# Fitting a minibinder to a TfoX/Sxy family protein

Picture a patch of β-strands ringed by loops, with greasy side chains in the middle and mostly charged ones around the rim. This is the surface our 63-residue helical minibinder covers on a TfoX/Sxy family protein from a Candidatus Dojkabacteria bacterium.

The target sequence is: MAYNEDLVGRIRSVLSSRSGVEEKNLFGGLTFAINGNMCCSISDKTGLILRVGTEKYEEALAMPNMQPRMLGEKKMNGMVVAEPAAYASDEDLAKIVNMAADVAAALPPKEKK

The binder starts as: DLKKKISKMSFDELEKFATKFIKIDEELAIEAMKYYAKKFPDRISHIERRAIYFLNGNYDYDQ

Structure prediction before any mutation:
Amino acid sequence: MAYNEDLVGRIRSVLSSRSGVEEKNLFGGLTFAINGNMCCSISDKTGLILRVGTEKYEEALAMPNMQPRMLGEKKMNGMVVAEPAAYASDEDLAKIVNMAADVAAALPPKEKK
Amino acid sequence: DLKKKISKMSFDELEKFATKFIKIDEELAIEAMKYYAKKFPDRISHIERRAIYFLNGNYDYDQ
Repeated sequence: MAYNEDLVGRIRSVLSSRSGVEEKNLFGGLTFAINGNMCCSISDKTGLILRVGTEKYEEALAMPNMQPRMLGEKKMNGMVVAEPAAYASDEDLAKIVNMAADVAAALPPKEKK
Repeated sequence: DLKKKISKMSFDELEKFATKFIKIDEELAIEAMKYYAKKFPDRISHIERRAIYFLNGNYDYDQ
């Protein structure tokens, strides 16, 4: 495994009241989806990536220890990376994970295949 | 040729290859994953495909 198992357990706790949550282990990391819509992902390489969407993007980036998701020089609008200090407390983790989960839960469900 | 090698891989083989290759060249590894998902969609699940595009930041692809 290439991701923090304690962090995984904490994210599962935040999402435990939601229906339609799916987890997929890929590329050494773990991705969470709600009704087939990608929510957040963790790995040693990528850290904690969250889909906060375009409406809350600037709000999310203004929070301490939040960075734009970058791939090379390309900034991925609506996507942020949380540094470890951003989720030091369970309250801070819940705030950022629920921000992403609200976005994913509001989207039309994807078909399972 | 890298594309030729990728084409012969099962998804499990691609995943292991890409996981190791990410440490060498992240951008190229993600492009290889995207190439695979585009060219061989019948070899992967829909959630695996969405996850690949999510990691590449192309969530508009899943609209």

Every structure and binding effect here is computed, and nothing is measured. Each variant is compared with the parent, the best design so far.

## Arg50→Val

We begin on the binder's fourth helix, where Arg50 lies against target Met38 and Lys110 and hydrogen-bonds to the backbone of Glu111. With this edit, predicted affinity falls sharply. No reliable bound structure emerges, probably because valine has neither arginine's reach nor its hydrogen-bonding tip.

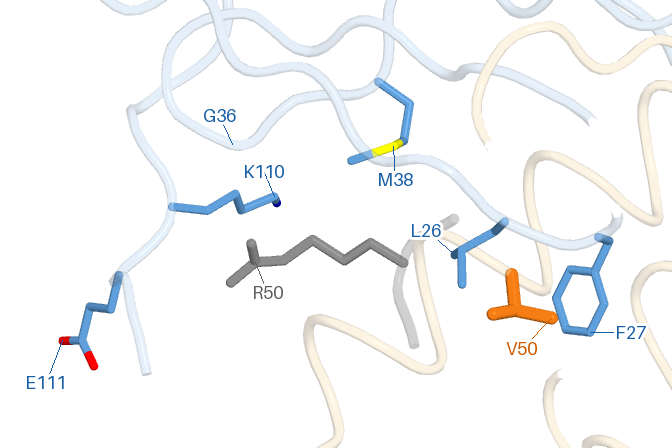
Arg50→Val, overlaid on the parent's pose near target Met38, Lys110 and Glu111, with the old side chain gray, the new one orange and target residues blue. Here and below, any dashes link polar atoms that lie close in one sampled model; some don't hold up in repeat predictions, and the text doesn't count them.

## Thr19→Phe

Binder Thr19, on the second helix, rests against target Phe27. As for Thr19→Phe, the variant is predicted to bind far more loosely. Its placement is uncertain, but a second ring may simply not fit here.

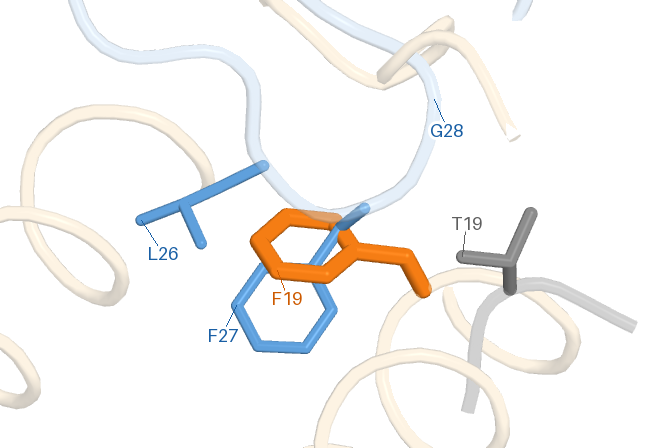
Thr19→Phe, overlaid on the parent's pose beside target Leu26, Phe27 and Gly28.

## Arg50→Gly and Phe54→Tyr

Back to binder Arg50, now with Phe54, which nestles among target Thr31, Met38, Cys39, Cys40, Ser41, Ile49 and Met79. Once both edits are in, expected affinity is much lower. There is no dependable pose. Glycine removes the arginine's contacts and tyrosine brings a hydroxyl to a largely nonpolar site, so either could be responsible.

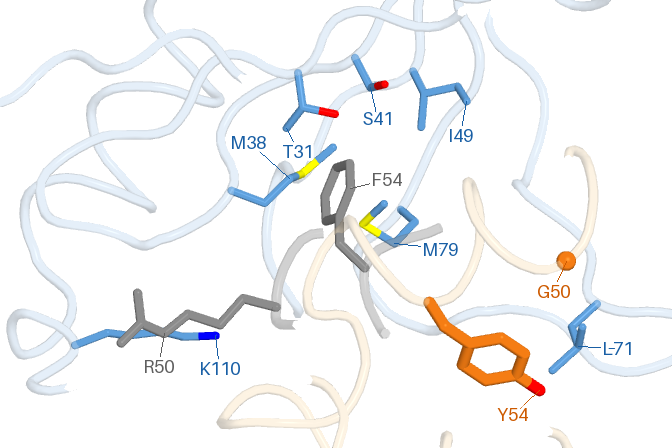
Arg50→Gly and Phe54→Tyr, with target Met38, Ser41, Ile49, Met79 and Lys110.

## Glu15→Leu and Asp62→Gln

Binder Glu15 touches target Leu26 and Phe27, hydrogen-bonding to the latter's backbone, while Asp62 only grazes target Lys110. Relative to the parent, modelled affinity decreases steeply. The complex is too uncertain to read. Branched leucine may sit awkwardly against that loop, though the edits cannot be separated.

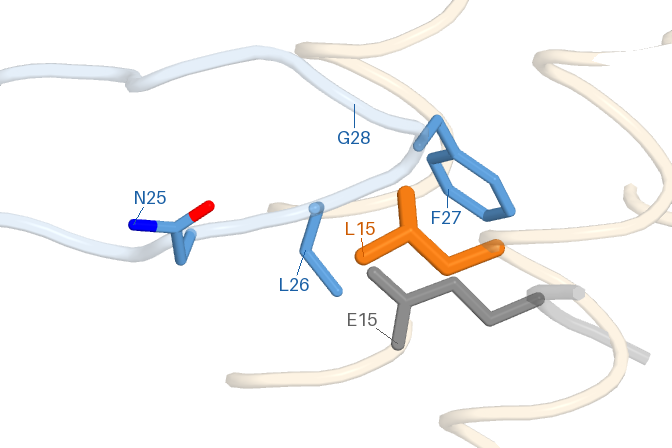
Glu15→Leu, overlaid on the parent's pose beside target Leu26 and Phe27.

## Glu48→Lys and Phe54→Met

Binder Glu48 forms a salt bridge with target Lys24 and touches Leu26, and Phe54 occupies its site on the strands. With these edits, predicted affinity drops a long way. No convincing pose appears. Lysine facing lysine could repel, and flexible methionine may be a poor substitute for a flat ring.

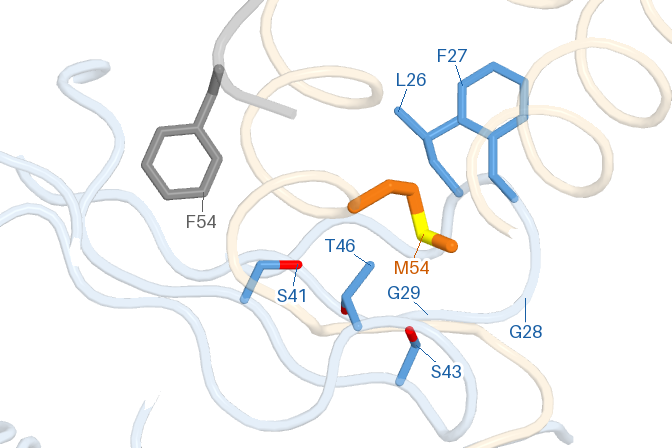
Phe54→Met, overlaid on the parent's pose, with target Leu26, Phe27, Ser41 and Thr46.

## Leu14→Phe and Asn56→Ala

Binder Leu14 has no lasting contact with the target, and Asn56 just brushes target Leu71 and Met76. This variant is predicted to bind much more tightly, and it becomes the parent.

Phe14 now reaches target Phe27, while Ala56 still skims Met76. Elsewhere, binder Arg50 gains a hydrogen bond to the backbone of target Gly36, and binder Ile22 leaves target Lys45. The new aromatic contact is a tempting explanation, but neither edit is tested alone.

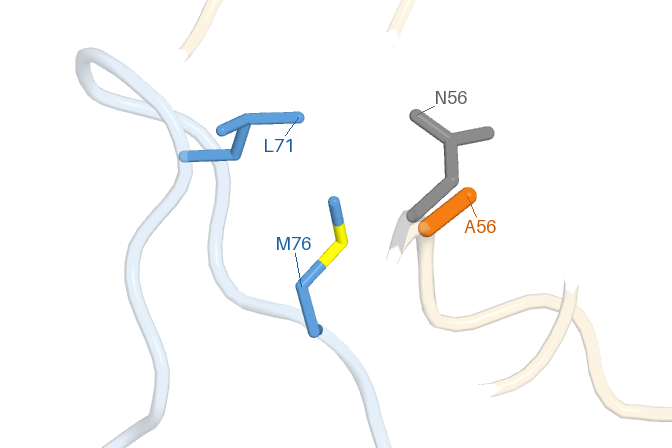
Asn56→Ala, beside target Leu71 and Met76.

## Glu15→Ala, Ile47→Glu and Ala51→Ile

Binder Glu15 sits against the target's Phe27 loop, Ile47 touches target Glu22, Lys24 and Met38, and Ala51 hardly reaches target Leu26 and Met38. Once all three edits are in, expected affinity is higher, and we carry them forward.

Binder Ile51 now meets target Lys24, Leu26, Thr31 and Met38, plausibly filling a gap. That may outweigh some apparent costs: Ala15 gives up the backbone hydrogen bond, and Glu47, though touching target Lys24, sits near the like-charged Glu22.

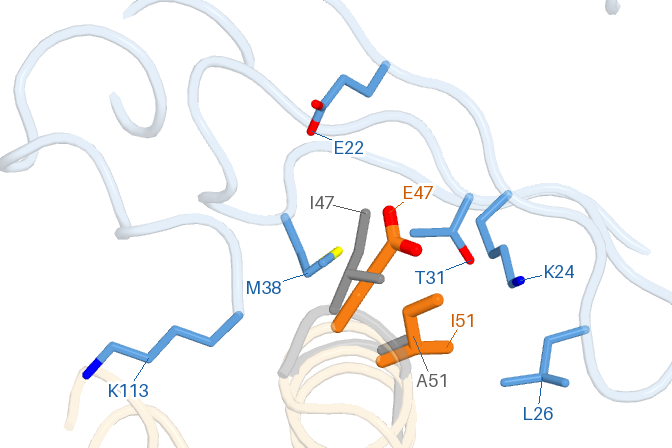
Ile47→Glu and Ala51→Ile, with target Glu22, Lys24, Leu26, Thr31 and Met38.

## Phe11→Trp and Asp62→Gln

Binder Phe11 covers target Leu26 and Phe27. In this parent, Asp62 pairs with target Arg51 and makes a backbone hydrogen bond to Lys110. Modelled affinity following these edits is roughly maintained, so the parent stays.

Trp11 keeps the same partners, but binder Phe14 loses target Phe27 and Gln62 disengages. Position 11 apparently accepts a larger ring, and the Asp62 contacts seem dispensable here.

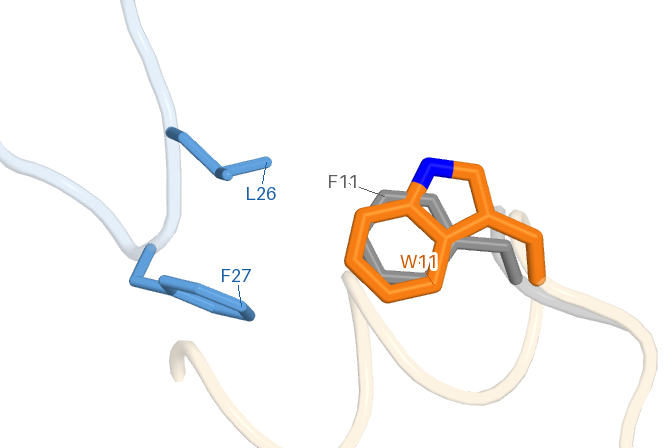
Phe11→Trp, beside target Leu26 and Phe27.

## Phe11→Thr, Met33→Tyr and Arg50→Gln

Binder Phe11 and Met33 both touch target Phe27, while Arg50 engages target Gly36 and Lys110. With this trio, predicted affinity plunges. No trustworthy pose remains. Disturbed packing around target Phe27 could explain it, as could another loss of the arginine.

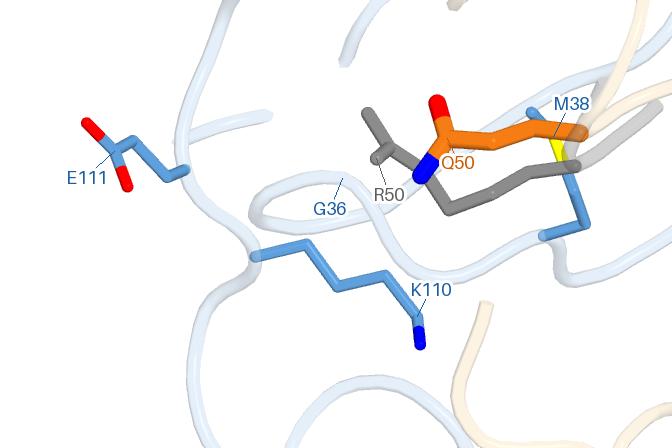
Arg50→Gln, with target Gly36, Met38, Lys110 and Glu111.

## Gly57→Phe

Binder Gly57, just past the fourth helix, lightly touches target Met76 and Met79. With Gly57→Phe, the binder is predicted to hold on far more loosely.

The ring only grazes Met76, while binder Arg50, Ile51 and Phe54 lose contacts with target Gly36, Thr31 and Cys39, respectively. Perhaps this turn needs glycine's backbone freedom to seat the helix.

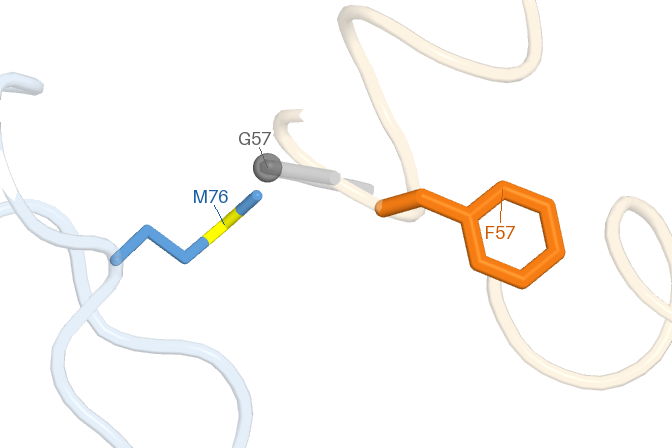
Gly57→Phe near target Met76, with the parent overlaid on the variant's pose.

## His46→Asp

Binder His46 leans on Lys113, at the end of the target chain. Once aspartate is in, expected affinity is essentially unchanged, and we keep histidine. Asp46 touches the same lysine without forming a salt bridge, perhaps because a chain end is too mobile.

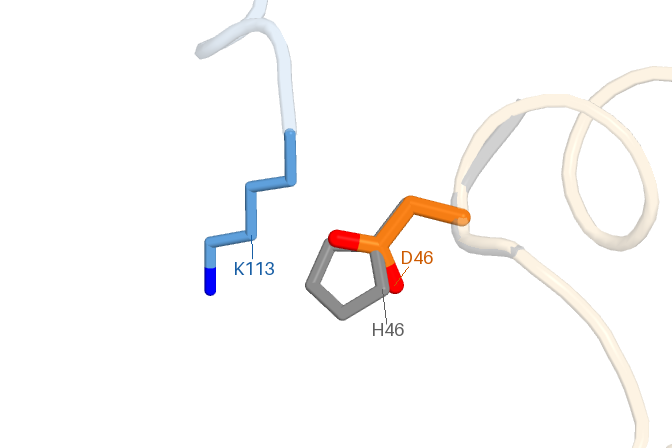
His46→Asp, beside target Lys113.

## Glu48→Trp and Phe54→Trp

Binder Glu48 pairs with target Lys24, and Phe54 sits on the strands, now also touching target Arg51. Against the parent, modelled affinity decreases.

Trp48 contacts target Lys24 and Leu26 without the salt bridge, and Trp54 hydrogen-bonds to target Ser41. Some other contacts form, but binder Ile51 loses target Thr31 and Met38, and Arg50 loses Gly36. The extra bulk may be displacing its neighbours.

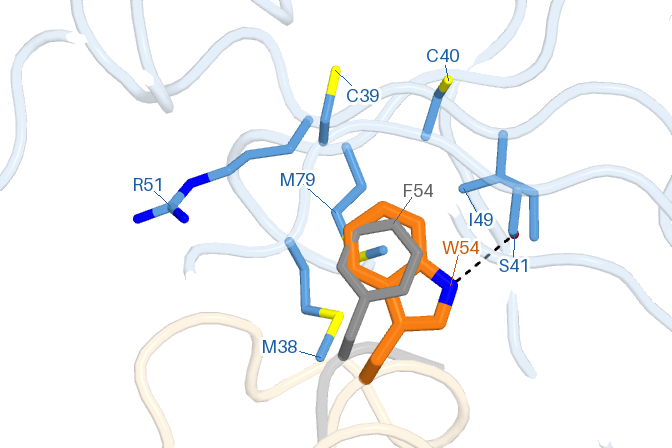
Phe54→Trp, among target Met38, Cys40, Ser41, Ile49, Arg51 and Met79.

## Glu26→Ala, Tyr59→Pro and Asp62→His

Binder Glu26, on the third helix, forms a salt bridge with target Arg69 and touches Leu71. Tyr59 lies on target Arg51, Gly78 and Met79, and Asp62 engages target Arg51 and Lys110. With these edits, predicted affinity falls.

Ala26 loses its hold, Pro59 keeps target Arg51 and Met79, and His62 merely rests on Lys110. Since Asp62 seemed dispensable earlier, the lost Glu26 contacts are the likelier cause.

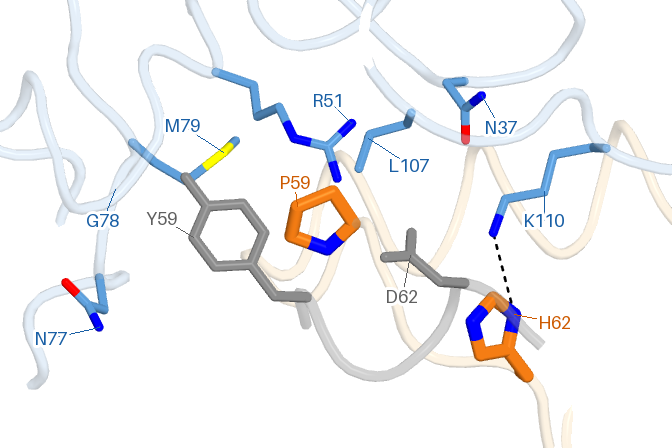
Tyr59→Pro and Asp62→His, with target Arg51, Gly78, Met79 and Lys110.

## Tyr59→Pro

Now take the edit to binder Tyr59 alone, again starting from its contacts with target Arg51, Gly78 and Met79. This variant is predicted to bind more tightly, and it becomes the parent.

Pro59 retains Arg51 and Met79, and binder Arg50 regains target Met38. Proline may stiffen the loop in a useful shape. This also points to the other two edits as the previous variant's problem.

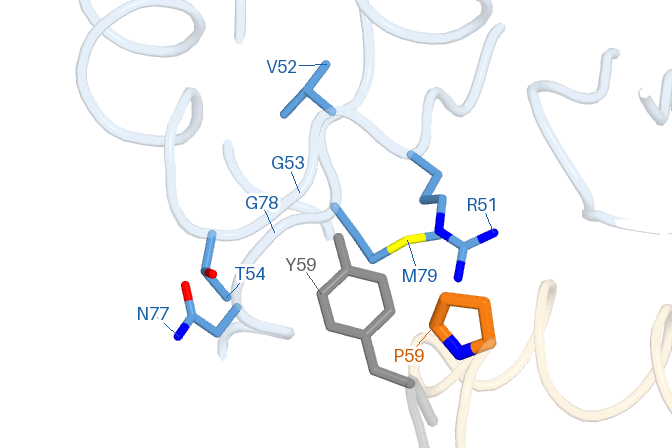
Tyr59→Pro, with target Arg51, Asn77, Gly78 and Met79.

## His46→Asn, Ile51→Ala and Pro59→Phe

Binder His46 touches target Lys113, Ile51 spans target Lys24, Leu26, Thr31 and Met38, and Pro59 meets target Arg51 and Met79. Once these edits are in, expected affinity is much lower.

Asn46 adds a hydrogen bond to the Lys113 backbone and Phe59 keeps proline's partners, but Ala51 barely reaches the strands. Binder Arg50 also loses target Gly36, and Asp60 its salt bridge to target Arg51. Reopening the gap and loosening the loop could both contribute.

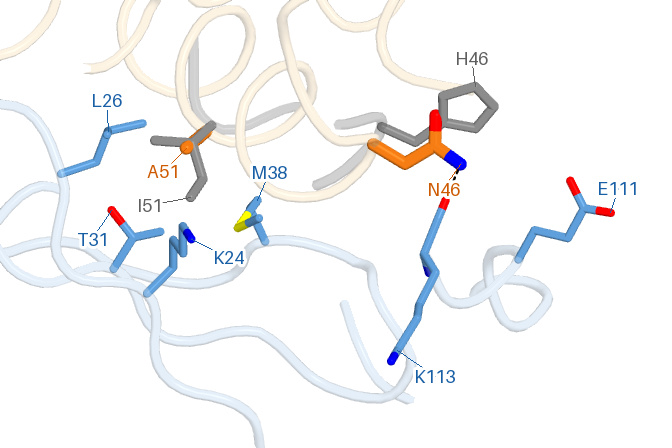
His46→Asn and Ile51→Ala, with target Lys24, Leu26, Thr31, Met38 and Lys113.

## Lys34→Val, Asp42→Glu and His46→Asp

Binder Lys34 and Asp42 make no persistent target contact, and His46 touches target Lys113. Modelled affinity is about maintained, so the parent stays. Val34 and Glu42 remain out of contact and Asp46 keeps Lys113, suggesting that these positions matter little.

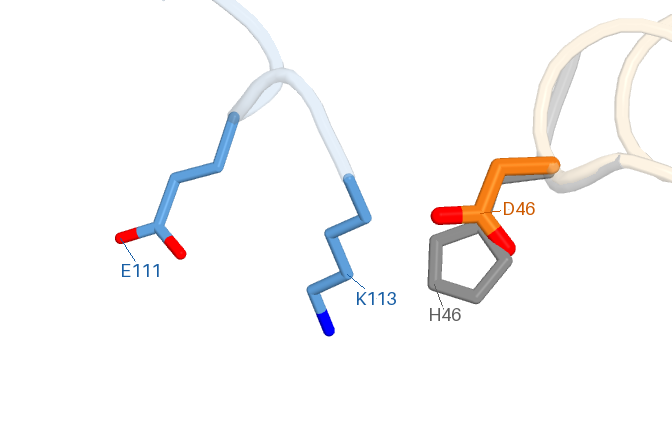
His46→Asp, with target Glu111 and Lys113.

## What this target wants

The best design combines Leu14→Phe, Glu15→Ala, Ile47→Glu, Ala51→Ile, Asn56→Ala and Tyr59→Pro. It is predicted to bind far better than the starting design, with a confidently modelled interface.

Its sequence is: DLKKKISKMSFDEFAKFATKFIKIDEELAIEAMKYYAKKFPDRISHEERRIIYFLAGNPDYDQ

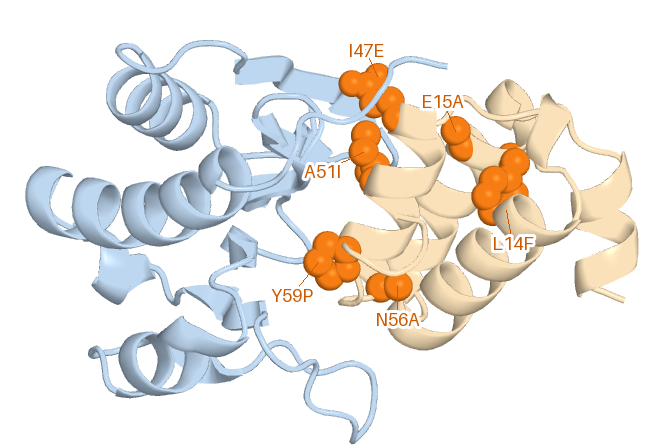
The final complex, with the target pale blue, the binder pale orange and side chains that differ from the start as orange spheres.

The predictions favor a snug, mostly hydrophobic cradle for target Phe27, built from binder Phe11, Phe14, Ala18, Thr19, Met33 and Ile52, with position 19 kept small. On the target's strands, they favor binder Ile51 and Phe54, although position 54 is only ever changed alongside other edits.

Around the rim, they favor binder Arg50 reaching target Gly36, Met38 and Lys110, and probably an acid at binder position 26 facing target Arg69. In the binder's closing loop, they favor Gly57 and Pro59, with Asp60 pairing with target Arg51.

Binder positions 34, 42 and 46 appear tolerant. The edits to avoid, on these predictions, are replacing Arg50, adding rings at 19 or 57 and, less certainly, shrinking Ile51 or swapping out Glu48 and Phe54.